# Fitting a minibinder to 3-demethylubiquinone-9 3-methyltransferase

The binder covers a patch of strands and adjoining loops on its target, 3-demethylubiquinone-9 3-methyltransferase. This surface offers nonpolar side chains, some charged ones, and backbone groups available for hydrogen bonding.

Target sequence: MTVIYPYLTFENAKEAMTYYEQDFGAQIIYHEALTKEQAESLGLPVDQLSQTTMRGEIMIAGQKIICADATMGNPQTSTLISILLDFEEEEDKARDLFNRLAKSENQRVTVPFGDWILNNVMGQVVDKYGITWLISANKQG

Starting minibinder, 83 residues: SGERRARFERMYGRLIAFAAQMFGVQDYETYSRLFDAFEAKYAEFLREFPEADLTPEERELLDDIRKGYRGMKKARDHLKAQQ

Modelled complex:
Amino acid sequence: MTVIYPYLTFENAKEAMTYYEQDFGAQIIYHEALTKEQAESLGLPVDQLSQTTMRGEIMIAGQKIICADATMGNPQTSTLISILLDFEEEEDKARDLFNRLAKSENQRVTVPFGDWILNNVMGQVVDKYGITWLISANKQG
Amino acid sequence: SGERRARFERMYGRLIAFAAQMFGVQDYETYSRLFDAFEAKYAEFLREFPEADLTPEERELLDDIRKGYRGMKKARDHLKAQQ
């Protein structure tokens, strides 16, 4: 079965993974640093390999997301892609995550959590790296 | 009639499709422009389908759009305050 994972790149993915753990309640499930050979081949310093990320994996709301260091420039964000966390019938979980995010200055609330179209509730935040998160659920009767 | 119901479905569907254009928008200027366009279409829908003439099912759909409109307006106002 084919699956899709968001693949996020950061200047320092280890720091980003810690941010998602702290602010989104993410679970870090895998971290692989660059090897010396990989870093040398990329023209990167080899004196703090443990702080590098070849591949990281986090879980947010039961969904896996891949994280890695950007090696060829500064990552840029746009509104072309957003991440929708659809909690379906679990409105309370969607609200709990949104409220957690809204309490921190690290996220900018762009849509306050509340009633939306198609019998949904929805809220929207921009995280500290500029990624847009839509948090939605079916409105419970 | 079948023609009236088809028109209702087309105009309601257009409202839903246009509302979806506001997902992921982060800035007030873009959001406000899209919201103003949605509001104009919503006003047209209300003129074409007065609430007194709606079936119970159609009134439920209208109620959903009203809630969505309020949510969209709240978000527009929130974004304005952040400027």

The binder's first helix rests on target Ile117 and Leu118, and the following loop meets target Trp116, Gln124 and their neighbours. Its third helix runs from target Asn119 to Arg108. All structures and binding effects here are computed rather than measured, so they may be mistaken.

Each design is made from, and compared with, the best design so far. Substitutions carry forward only where stated.

## The binder's loop and the target's Ile117–Asn119 stretch

Q: Verdict on G24R?

A: Strongly detrimental, the prediction says. Gly24 in the binder's loop makes a backbone hydrogen bond to target Gln124, whereas the arginine variant cannot be reliably placed on the target. The loop may need glycine's small size or backbone freedom.

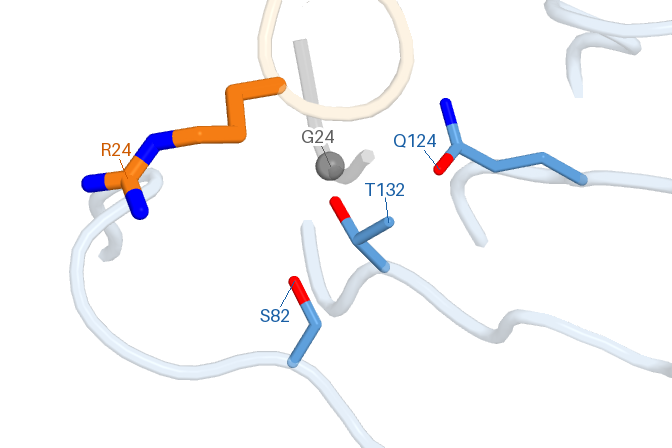
G24R near target Ser82, Gln124 and Thr132, with the old side chain gray, the new one orange and target residues blue. Throughout, dashed lines are the polar contacts of just the one model drawn; a bond that most other predictions lack is treated as absent in the text.

Q: Gain, loss or no change from D64S?

A: No real change is predicted. Asp64, on the binder's third helix, lies against target Ile117 and Leu118 and hydrogen-bonds to the backbone of Leu118 and Asn119. Serine keeps only the Asn119 bond, which may suffice here, while binder Phe23 shifts its contact from target Met122 to Ile117.

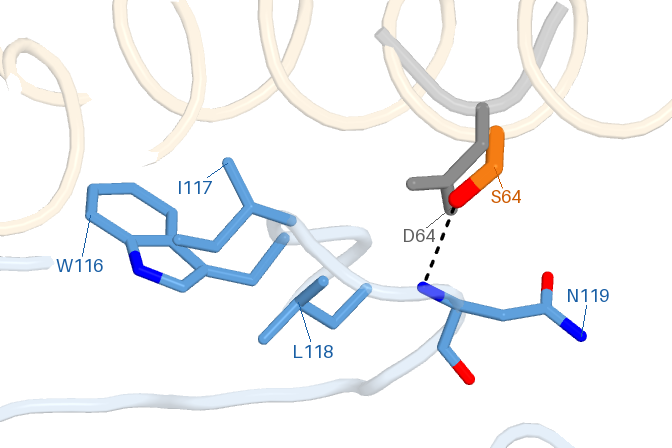
D64S beside target Ile117, Leu118 and Asn119.

Q: How does G24S+K74W rate as a modification to binding?

A: Very harmful, by prediction. Binder Gly24 bonds to target Gln124 and binder Lys74 leans on target Pro112, but the variant has no dependable bound arrangement. Losing glycine again is a plausible cause, though the tryptophan's effect cannot be separated.

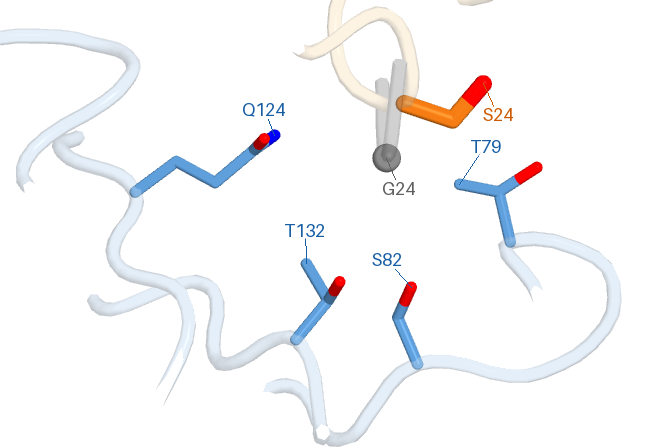
G24S among target Thr79, Ser82, Gln124 and Thr132.

Q: For binding to the target, is D64L an upgrade or a downgrade?

A: A predicted downgrade. The binder's placement becomes uncertain. Leucine branches much as aspartate does, but its side chain cannot hydrogen-bond to the target backbone at Leu118 and Asn119, which may explain the loss.

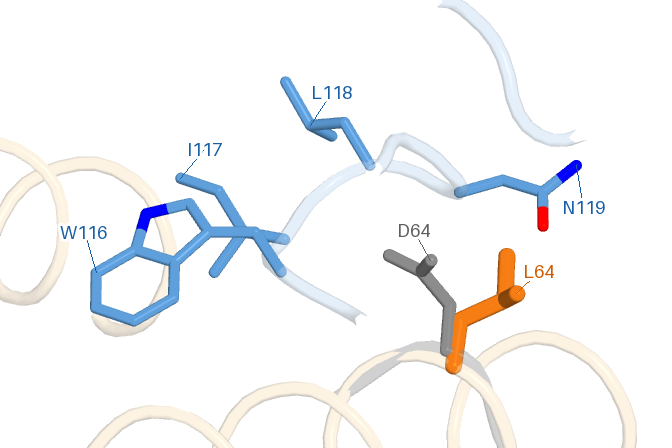
D64L with target Trp116 through Asn119.

Q: Does D64Y favour binding or disfavour it?

A: Disfavours it, as modelled. Tyrosine rests against target Asn119 but gives up aspartate's hydrogen bonds and its contact with target Ile117 and Leu118. Bulk seems a poor replacement for a short polar group.

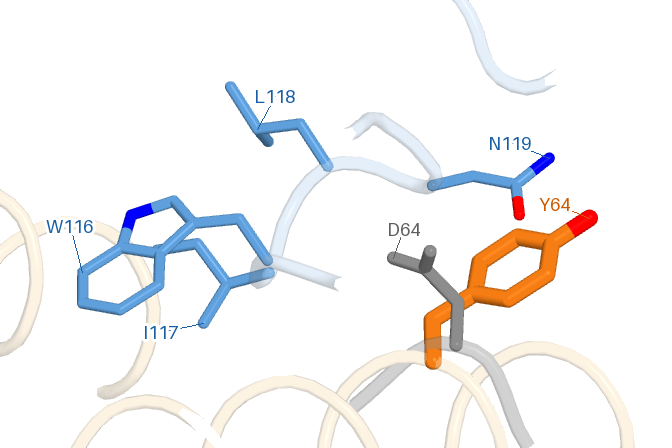
D64Y next to target Leu118 and Asn119.

Q: Verdict on Y12R+D64E?

A: Detrimental, according to the prediction. Binder Arg12 loses tyrosine's faint touch on target Leu118, and binder Glu64 meets target Asn119 without the backbone bonds. Binder Phe38 and Ile65 gain contact with target Ile117, apparently not enough to compensate. Glutamate may be too long, although either substitution could be responsible.

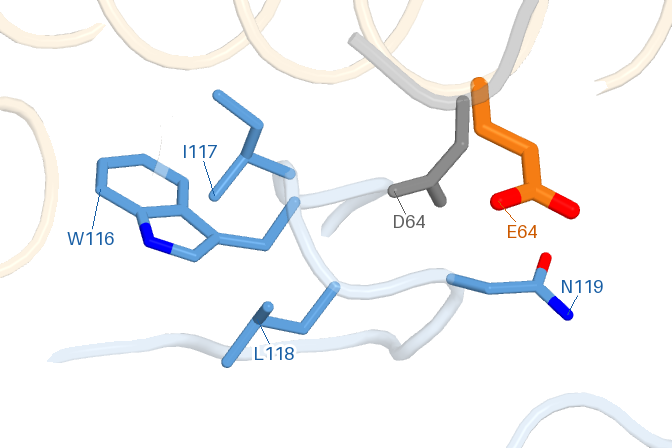
D64E alongside target Ile117, Leu118 and Asn119.

## Around target Asp115 and Trp116

Q: Gain, loss or no change from K67Y?

A: A computed loss. Binder Lys67 only grazes target Asp115 and Lys139, while tyrosine settles against Asp115. Closer contact does not explain a loss, but removing a positive charge near that aspartate might.

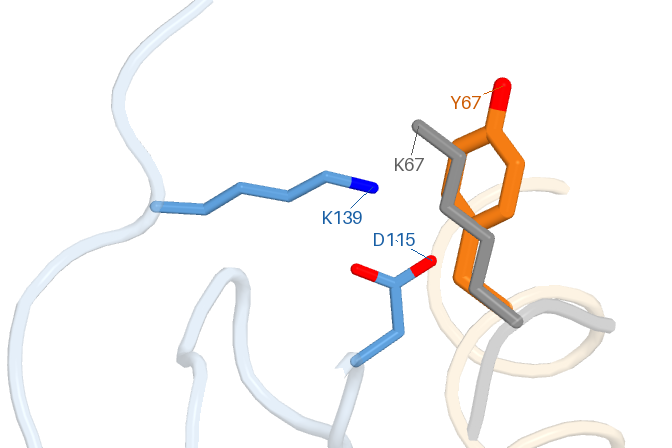
K67Y with target Asp115 and Lys139.

Q: How does G68D rate as a change to binding?

A: Expected to be very harmful. Binder Gly68 sits just within reach of target Trp116 and Ile117, and with aspartate no convincing complex emerges. A charged side chain probably crowds this largely nonpolar spot.

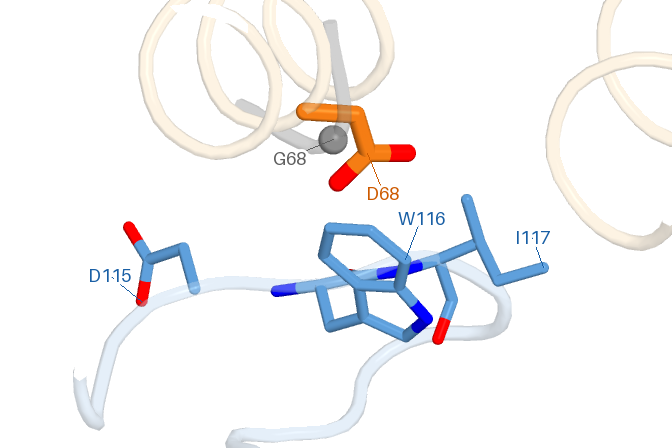
G68D near target Asp115, Trp116 and Ile117.

Q: Is the Q26S+G71N variant an upgrade or a downgrade?

A: A predicted upgrade, and both substitutions carry forward. Where binder Gly71 only skims the surface, Asn71 hydrogen-bonds to the backbone of target Pro112 and Asp115 and lies against Gly114. Binder Asp64 also gains a salt bridge to target Lys139.

Binder Ser26 keeps the backbone bond to target Arg108 and meets Thr110, but loses glutamine's contacts with target Thr79, Val126 and Thr132. The asparagine's bonds could explain the gain, though neither substitution is tested alone.

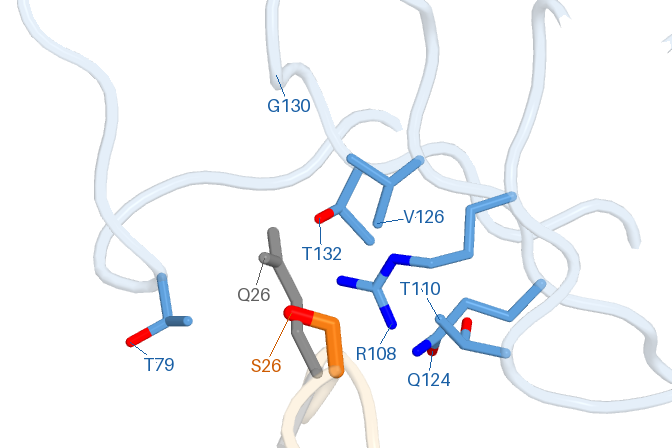
Q26S among target Thr79, Arg108, Thr110, Val126 and Thr132.

Q: Does F23L+G68K favour binding or disfavour it?

A: Strongly disfavours it, in the prediction. Beforehand, binder Phe23 nestles among target Trp116, Ile117, Met122 and Leu134, and binder Gly68 brushes target Asp115 and Trp116. Afterwards, the binder's position is unresolved. The G68D result suggests crowding by lysine, but this pair alone cannot establish that.

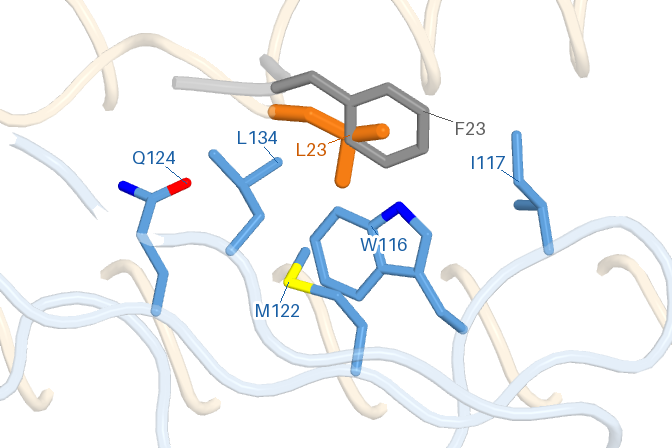
F23L laid onto the earlier design's pose, near target Trp116, Met122 and Leu134.

Q: Verdict on F23L alone?

A: Beneficial, as computed, and it joins the best design so far. Leucine keeps contact with target Trp116 and Leu134 while letting go of Ile117 and Met122. The contacts do not explain the gain, though a smaller nonpolar group may fit more easily. This result points to G68K as the previous design's problem.

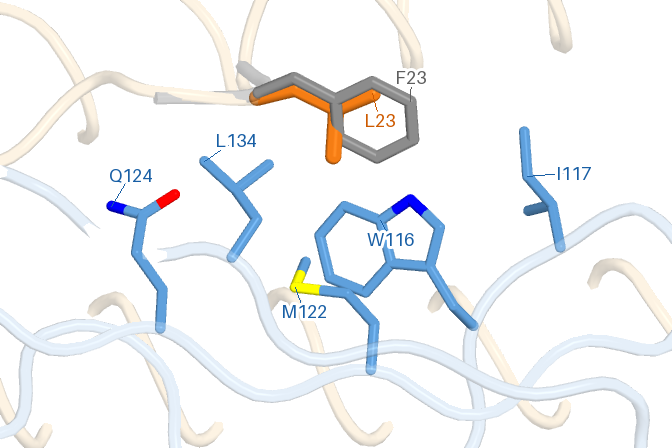
F23L with target Trp116, Ile117, Met122 and Leu134.

Q: Gain, loss or no change from I16N+L23Y?

A: A predicted loss. Binder Tyr23 adds a hydrogen bond to target Trp116 and reaches Met122. However, binder Asn16 retains only target Leu118, and both it and binder Asp64 lose target Ile117. Uncovering that nonpolar residue, restoring a ring at binder position 23, or both may be costly.

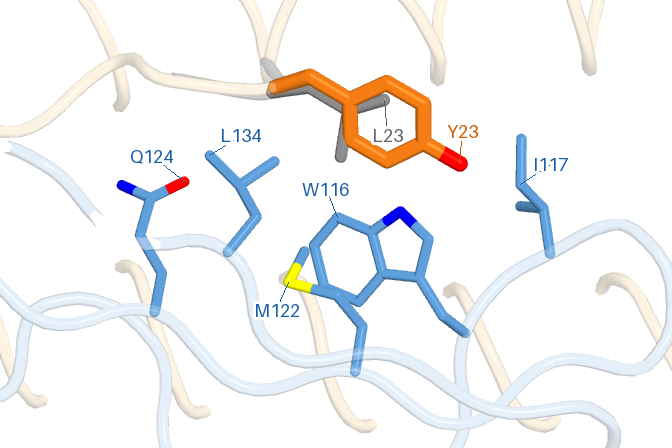
L23Y beside target Trp116, Met122 and Leu134.

## The target's strand surface

Q: How does S26V rate as a modification to binding?

A: Predicted to be beneficial, so it is kept. Valine preserves the backbone bond to target Arg108 and the contact with Thr110, and also reaches target Val126 and Thr132. Its branched, nonpolar side chain probably suits the methyl groups of this patch better than serine does.

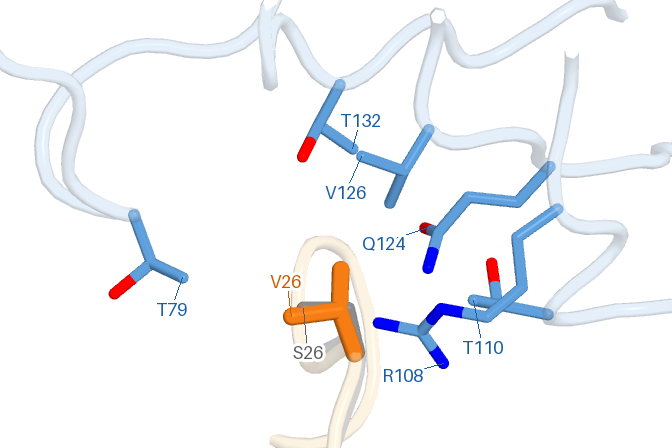
S26V among target Arg108, Thr110, Val126 and Thr132.

Q: Is Y31F an upgrade or a downgrade?

A: Neither; it is modelled as a sideways move. Either ring on the binder's second helix makes only glancing contact with target Val111 and Trp116, so the hydroxyl seems to contribute little.

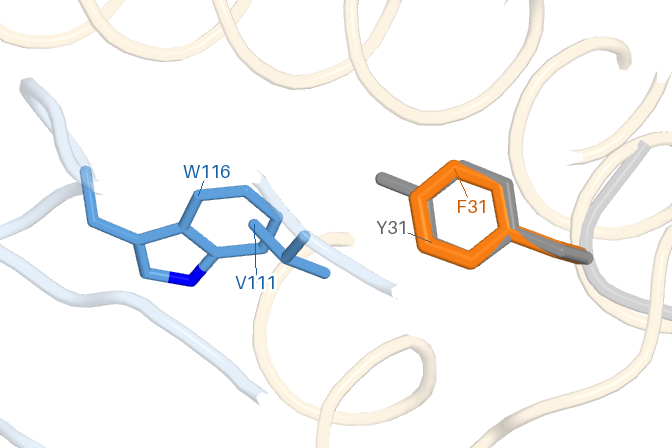
Y31F near target Val111 and Trp116.

## The binder's helices and the interface rim

Q: Does D64S favour or disfavour binding in the best design so far?

A: Disfavours it, the prediction now says. Serine again keeps the backbone bond to target Asn119 while losing Ile117 and Leu118. These contacts do not explain why the same substitution is neutral in the starting design; its cost apparently depends on the rest of the binder.

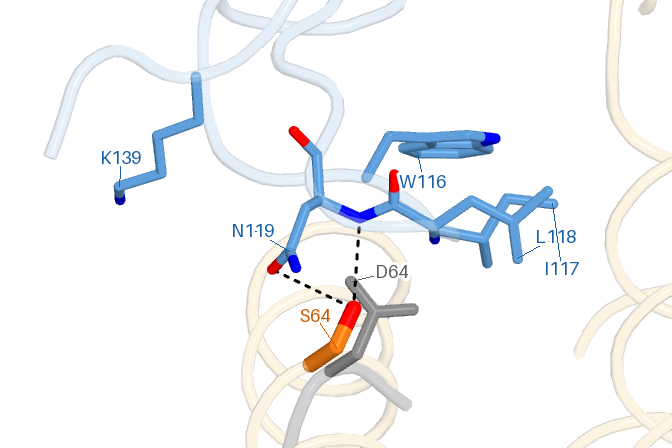
D64S with target Ile117, Leu118, Asn119 and Lys139.

Q: Verdict on G68L+Q82E?

A: Strongly detrimental, as computed. Binder Leu68 presses on target Trp116 and Ile117, while binder Glu82 trades glutamine's hydrogen bonds to target Arg108 and the Val109 backbone for a salt bridge with Arg108. Binder Ala19 and Asp64 lose target Ile117, and binder Val26 loses target Thr132. Leucine may wedge the surfaces apart, but neither substitution is isolated.

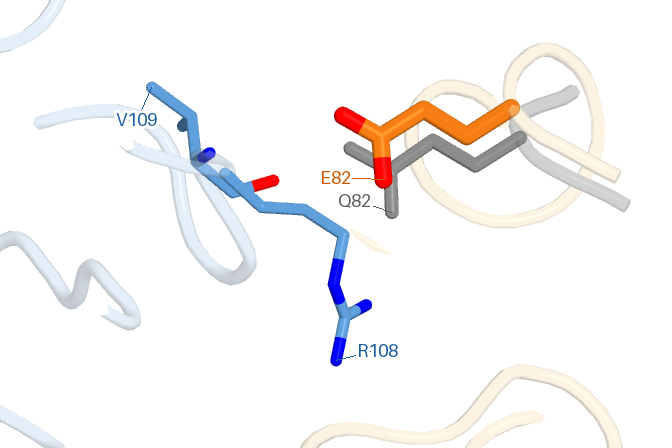
Q82E beside target Arg108 and Val109.

Q: Gain, loss or no change from D64Y+Q82I?

A: A large predicted loss. Binder Tyr64 touches target Asn119 and binder Ile82 touches target Arg108, but the hydrogen bonds from both positions disappear. This probably loosens the third helix at both ends of its contact with the target.

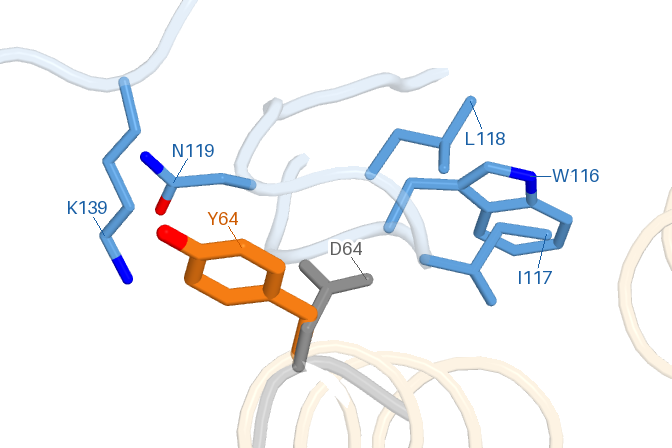
D64Y near target Leu118, Asn119 and Lys139.

Q: How does T30N rate as a change to binding?

A: Expected to be neutral. Neither threonine nor asparagine at this position on the binder's second helix holds a consistent contact with the target, which fits the lack of effect.

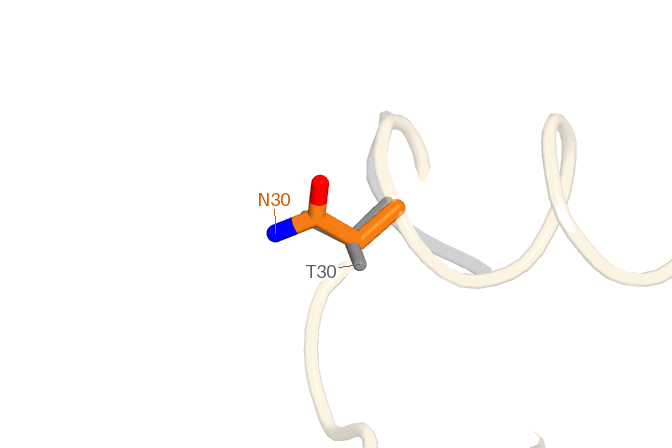
T30N, with no target residue close enough to draw.

Q: Is the Y12L+K67D variant an upgrade or a downgrade?

A: A downgrade, by prediction. Binder Lys67 lies against target Asp115, close to the like charge of target Lys139. Aspartate forms a salt bridge with Lys139 but puts negative charge beside Asp115, which may cost more. Binder Leu12 also loses tyrosine's light contact with target Leu118, so the cause remains open.

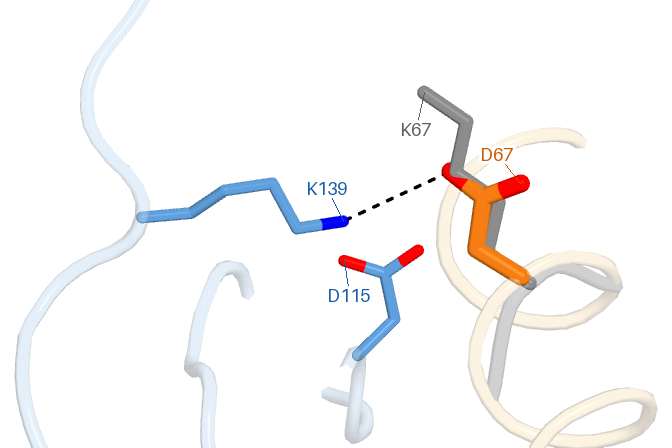
K67D with target Asp115 and Lys139.

## The whole interface

The best design overall carries F23L+Q26V+G71N. It is predicted to bind far better than the starting design, and its interface is modelled with confidence.

Final sequence: SGERRARFERMYGRLIAFAAQMLGVVDYETYSRLFDAFEAKYAEFLREFPEADLTPEERELLDDIRKGYRNMKKARDHLKAQQ

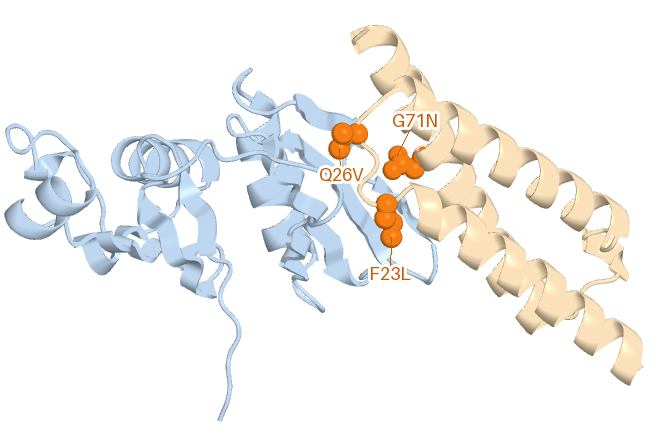
The final complex, with the target pale blue, the binder pale orange and side chains that differ from the start as orange spheres.

The predictions favour modestly sized nonpolar side chains in the binder's loop: Leu23 against target Trp116 and Leu134, and Val26 against target Thr110, Val126 and Thr132. Binder Ile16 and Ala19 cover target Ile117, while the loop's backbone bonds to target Gln124 and Arg108.

Along the third helix, they favour polar side chains that reach the target's backbone. Binder Asp64 bonds to target Leu118 and Asn119, binder Asn71 to target Pro112 and Asp115, and binder His78 and Gln82 to target Val109. Of these, only position 64 is tested alone, and no replacement improves on aspartate.

The predictions also favour keeping glycine at binder positions 24 and 68, and Lys67 beside target Asp115. They argue against adding side chains at those glycines or trading hydrogen bonds to the target's backbone for bulk.